Student: What is the target, and where does the binder sit on it?

Tutor: It is a YbjN domain-containing protein from a Planctomycetota bacterium, possibly just one domain of it. The site combines an acidic stretch of helix and loop with helices bearing nonpolar and basic side chains. The binder is a nanobody, numbered sequentially along its chain. All structures and binding effects here are computed, and only experiments could confirm them.

Student: So we begin with these sequences.

Target: MDIDTLINDLAREREWNLLYLRDEDSYRITMRTPGDRFQDVYVSFRQDDEGSWVASIWSVVSDADDFDFSDPRELLRFNWRNIYGSLALRGEQVVLLQNQFAEEANWNEVGRAIHSIGLNADSMEKGIYGDRDEN

Starting nanobody: QVQLVESGGGLVQAGGSLRLSCAASGISPSNTVMAWYRQDPGKQRALVARILNPRNIAYDDSVKGRFTISRDNAKNTVHLQMNSLKPEDTAVYYCNAYRILRDKEYWGQGTQVTVSS

A model of the two together, with the target as the first chain:
Amino acid sequence: MDIDTLINDLAREREWNLLYLRDEDSYRITMRTPGDRFQDVYVSFRQDDEGSWVASIWSVVSDADDFDFSDPRELLRFNWRNIYGSLALRGEQVVLLQNQFAEEANWNEVGRAIHSIGLNADSMEKGIYGDRDEN
Amino acid sequence: QVQLVESGGGLVQAGGSLRLSCAASGISPSNTVMAWYRQDPGKQRALVARILNPRNIAYDDSVKGRFTISRDNAKNTVHLQMNSLKPEDTAVYYCNAYRILRDKEYWGQGTQVTVSS
């Protein structure tokens, strides 16, 4: 239920590095990914129009200028197919993003989302910037 | 069904040139990394060149300046122009496609390149 306790407990269990960014009211979670790499996943908070707290789980894929937007339908098909996170623009960055209510947070759902979003964003970043063979 | 079909391999004398081609079908060129790998007997496949778009190309150090990768998205083909060939370039060359949004990798059946002294 308490999203702050849940995030701290998940990070401890999974040995993720956790930092709270006070000025942004956000957590930064750093995880190890395949190939001796690391990926940051953020959890940010905002209220919806009815005052409910929403947790936004997101991770950077690339700068928008580096991302291929030439087939928008394929991006929409990816969003339908992908269970944890959807492609979105956050300013000048392409991110994987999942929004969910913070008040009803489920350990398995939050843990799977953080892990999957981090792994997938890192994998896409590797594909875009050509680090597949160099780690 | 994704298919990658290589052509253009063969026997050539050192100092010569070959142009490998790969015809892709069943795959959108968007967000797809196309690449050429080589395989020596008993070894894992090694990257030779890759292309996402004209601004995003990478080469193995051993082929820089001699090989050029290019793609034609309208024909859904990728090419490897191999110039100044050396006996060390002898290998089976494989076309590879990596679909970023699906995290899926596809391989062709390979084409033999043999460079004689």

What happens in the first trial, with V33->D + R102->N in the binder's CDR1 and CDR3?

Tutor: The pair is predicted to weaken binding, so we keep the starting design. Binder V33 only grazes target G127, while R102 lies against target R81, a like charge. Removing that repulsion sounds useful, but the variant has no reliable placement, and we cannot tell which mutation is responsible.

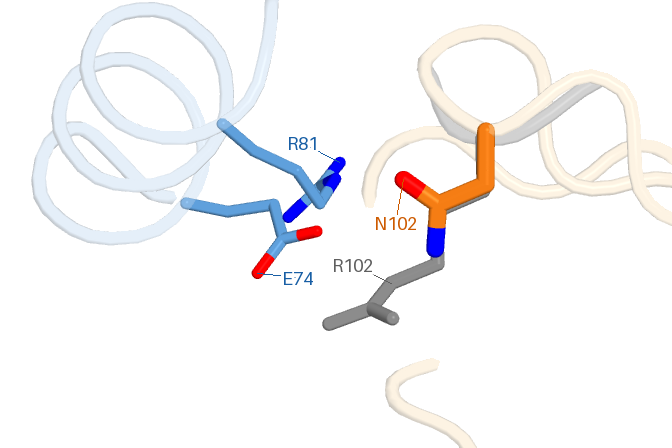
R102->N near target E74 and R81, overlaid on the earlier pose, with the old side chain gray, the new one orange and target residues blue. Each close-up shows one of several predicted models, with close polar atoms joined by dashes; only those that persist from model to model count as bonds in the text.

Student: What about N53->I in CDR2?

Tutor: It is predicted to strengthen binding greatly, and this becomes the best design so far. The asparagine has no lasting contact, whereas isoleucine rests against target D66 and D68. Even acidic residues have carbon atoms that a nonpolar side chain can cover, which may explain the gain. Binder S30 also gains a hydrogen bond to target E74, and binder R55 meets target D65.

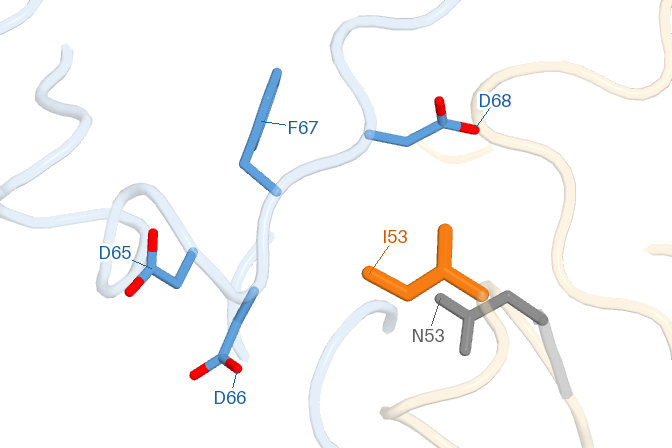
N53->I beside target D65, D66, F67 and D68.

Student: And S30->H + R102->Y, in CDR1 and CDR3?

Tutor: Together they are expected to help, and both carry forward. Position 30 trades its hydrogen bond to target E74 for one to S70, and its ring lies against S70 and D71. Tyrosine keeps the contact with target R81 without the like charge. Binder L101 also reaches target L75, while binder I100 loses target G127. Either mutation could supply the gain.

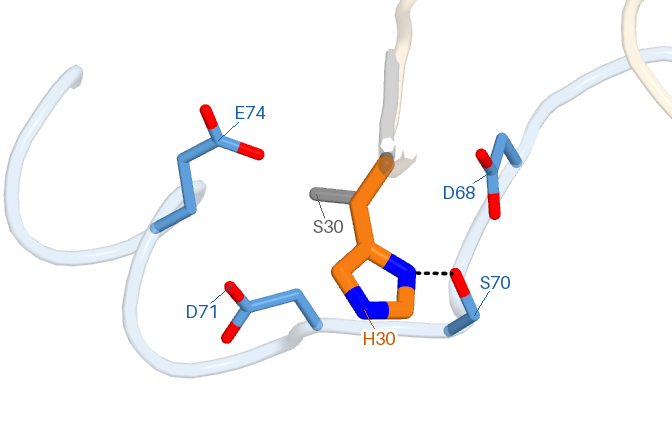
S30->H with target D68, S70, D71 and E74.

Student: Suppose that ring changes, with H30->F?

Tutor: That is expected to hurt, so histidine stays. Phenylalanine still touches target S70 and D71, but has no ring nitrogen to hydrogen-bond with S70. This suggests that histidine's polarity matters as well as its shape.

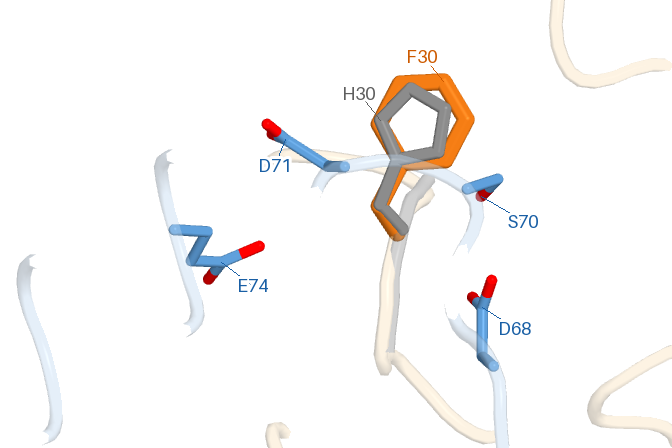
H30->F with target D68, S70, D71 and E74.

Student: What does N31->D do next door?

Tutor: It is predicted to weaken binding sharply and is dropped. Binder N31 nestles against target D68, with hydrogen bonds involving the backbone of each. Aspartate is about the same size, but cannot donate a hydrogen bond from its side chain and brings negative charge to an acidic patch. That probably explains why no dependable pose emerges.

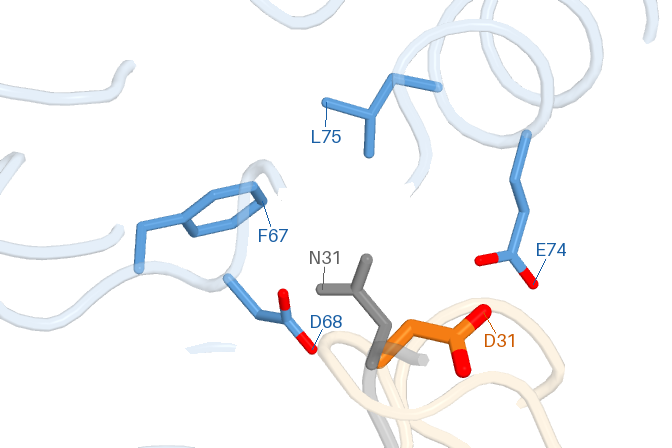
N31->D overlaid on the earlier pose, near target F67, D68, E74 and L75.

Student: How about R50->N + R55->T in CDR2?

Tutor: This pair is expected to hurt a great deal, so both arginines remain. R50 hydrogen-bonds to the backbone of target G127 and I128 and touches Y129 and G130, while asparagine holds none of these. Threonine at 55 bonds to the backbone of target D65, but loses arginine's salt bridge and packing there. Binder H30, N31 and N56 each lose a contact too. Shorter reach may matter at either position.

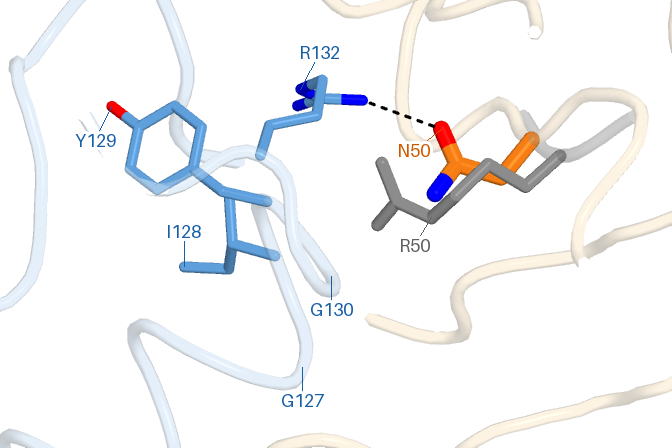
R50->N with target G127, I128, Y129, G130 and R132.

Student: What comes of I53->R + Y102->F?

Tutor: They are predicted to weaken binding severely, and neither is kept. Binder I53 lies against target D66 and D68, and binder Y102 against target R81, but the variant cannot be placed with confidence. Arginine might seem suited to those aspartates, yet with tyrosine's hydroxyl removed at the same time, we cannot judge it separately.

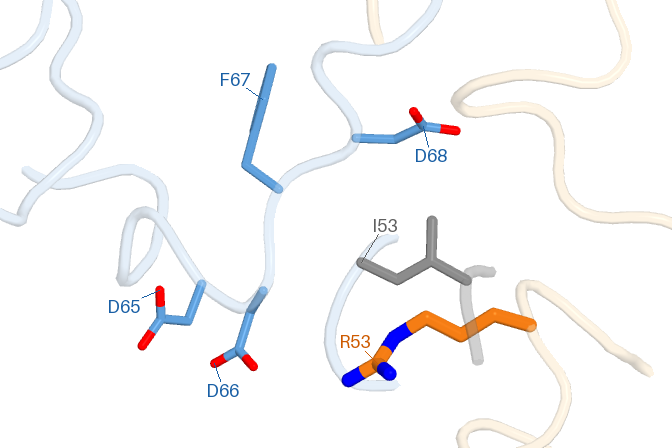
I53->R beside target D65, D66, F67 and D68.

Student: And V33->I + R50->Y, in CDR1 and CDR2?

Tutor: Expect these to hurt badly, leaving the best design so far unchanged. Binder V33 only brushes target G127, while R50 bonds to the backbone of G127 and I128. The variant's position is uncertain. Tyrosine may be unable to replace those bonds, or the larger side chains may crowd the interface.

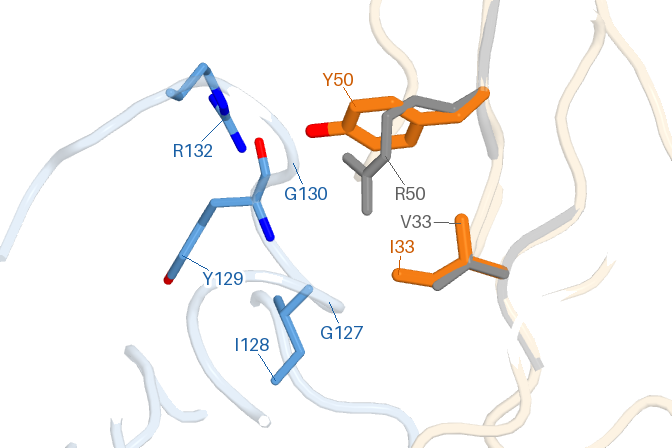
R50->Y and V33->I overlaid on the earlier pose, near target G127, I128, Y129, G130 and R132.

Student: What about N56->V in CDR2?

Tutor: Valine is predicted to strengthen binding, giving a new best design so far. Asparagine hydrogen-bonds to the backbone of target D66 and I128, and valine instead fits against both residues. Hydrogen bonds must compete with water, so covering nonpolar surface may be worth more here.

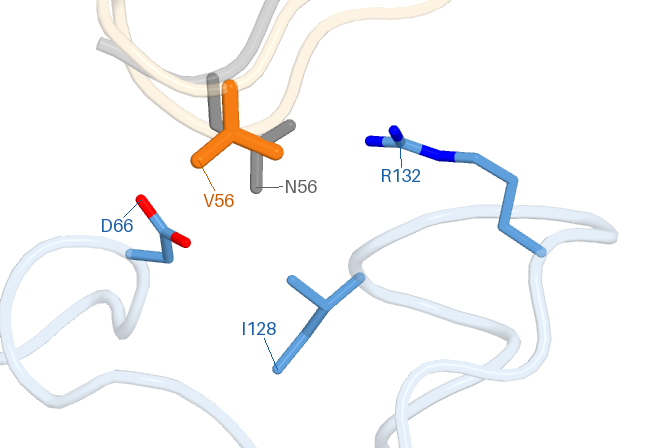
N56->V with target D66, I128 and R132.

Student: And if the next trial is V56->A?

Tutor: A large weakening of binding is predicted, so valine stays. Alanine keeps no consistent contact with target D66 or I128. Being nonpolar is apparently not enough, since the side chain must also reach its partners.

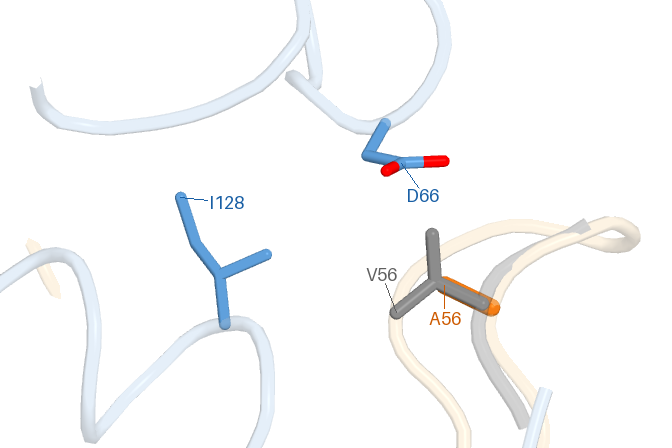
V56->A with target D66 and I128.

Student: How does I53->T + L101->D fare, across CDR2 and CDR3?

Tutor: It is expected to hurt greatly and is set aside. Binder I53 covers target D66 and D68. Binder L101 sits against target E74, L75 and F78, with its backbone bonded to R81. The variant has no trustworthy pose. Aspartate seems ill suited to nonpolar neighbors and the negative E74, but the smaller threonine may share the blame.

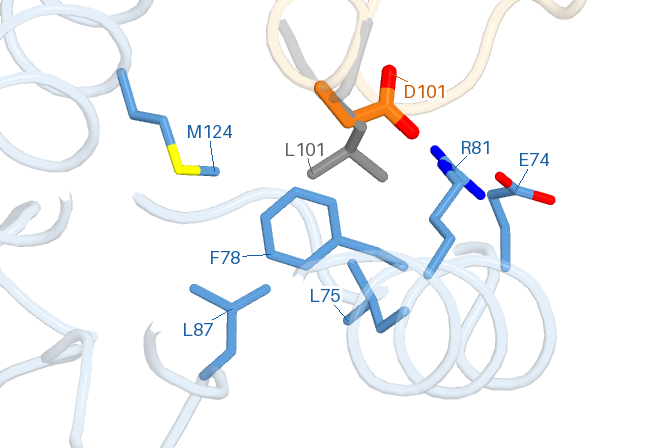
L101->D among target E74, L75, F78, R81, L87 and M124.

Student: What does I53->S do alone?

Tutor: Serine is expected to hurt, and isoleucine is retained. The contacts with target D66 and D68 disappear with nothing lasting in their place. Like the original asparagine, this polar side chain fails to engage them, which points to a need for nonpolar bulk.

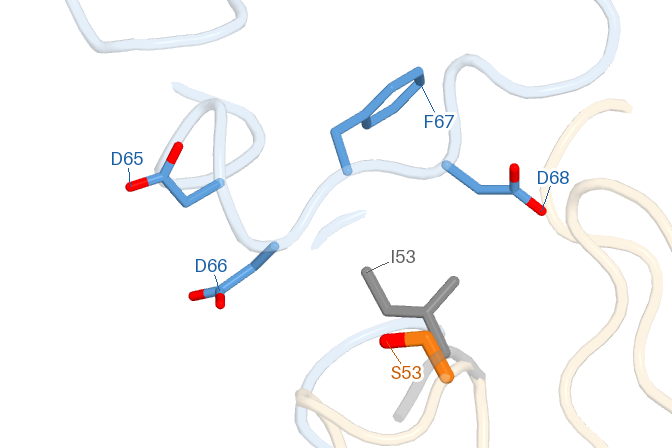
I53->S beside target D65, D66, F67 and D68.

Student: And L101->V in CDR3?

Tutor: The prediction is that it weakens binding, so leucine stays. Valine preserves the contacts with target E74 and F78 and the backbone bond to R81, but misses L75. Leucine's extra carbon probably supplies the reach.

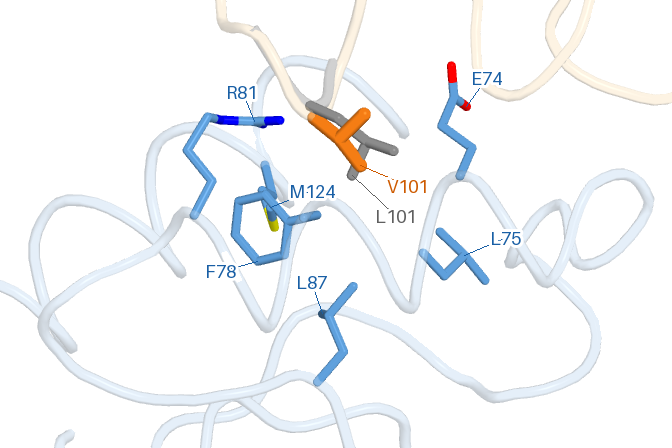
L101->V among target E74, L75, F78, R81, L87 and M124.

Student: What happens with R50->T?

Tutor: It is expected to hurt and is not carried forward. Arginine's hydrogen bonds to the backbone of target G127 and I128 give way to a faint touch on G130. Binder N31 gains a hydrogen bond to target E74, and binder V56 reaches target Y129, but these apparently do not compensate.

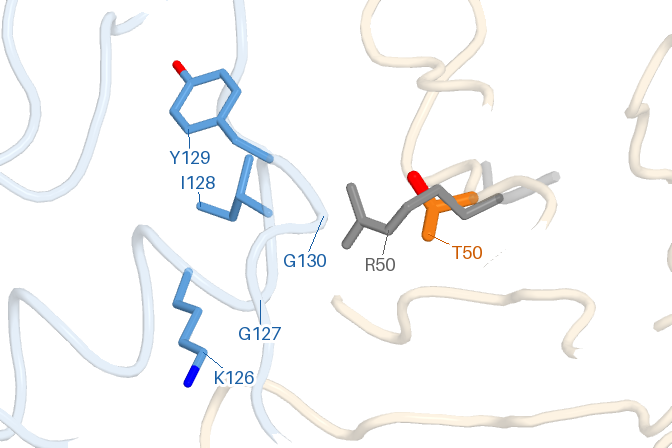
R50->T with target K126, G127, I128, Y129 and G130.

Student: And R55->Y?

Tutor: Tyrosine is predicted to weaken binding substantially, so arginine remains. R55 now lies against target D65, bonds to its backbone and forms a salt bridge with D66, while tyrosine makes no stable contact. The nanobody also moves, costing binder N31 its packing against target D68 and binder R50 its backbone partners. R55 may therefore help hold the whole binder in position.

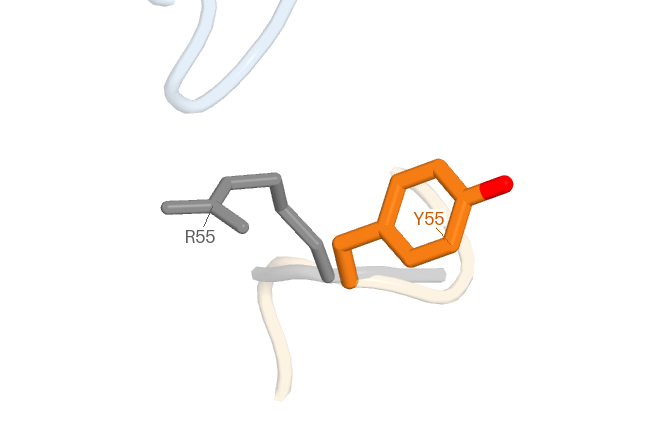
R55->Y with the earlier binder overlaid on the new pose, and no target residue close enough to draw.

Student: Which design comes out best overall?

Tutor: The one carrying S30->H + N53->I + N56->V + R102->Y. It is predicted to bind far more strongly than the start, and its interface is modelled with confidence.

Final nanobody: QVQLVESGGGLVQAGGSLRLSCAASGISPHNTVMAWYRQDPGKQRALVARILIPRVIAYDDSVKGRFTISRDNAKNTVHLQMNSLKPEDTAVYYCNAYRILYDKEYWGQGTQVTVSS

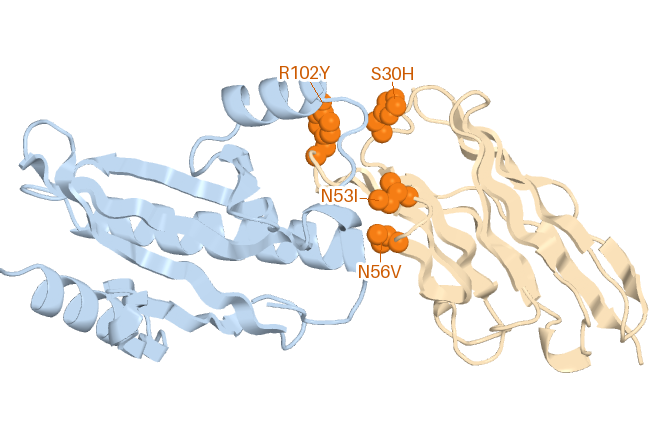
The final complex, with the target pale blue, the binder pale orange and side chains that differ from the start as orange spheres.

Student: So what does this target want from a binder?

Tutor: In CDR1, the predictions favor a hydrogen-bonding ring at 30 for target S70 and a neutral amide at 31 for target D68. In CDR2, they favor arginine at 50 for the backbone of target G127 and I128, and at 55 for target D65 and D66. Branched nonpolar side chains suit 53, against target D66 and D68, and 56, between target D66 and I128.

In CDR3, they favor leucine at 101, long enough to reach target L75 as well as F78. Tyrosine at 102 lies against target R81, though its own contribution is never isolated. Binder L52, Y98 and I100 add untested contacts along the target helix from S123 to I128.

The predictions argue against negative charge at 31, a purely nonpolar ring at 30, replacing either of those CDR2 arginines, and shrinking the side chains at 53, 56 or 101.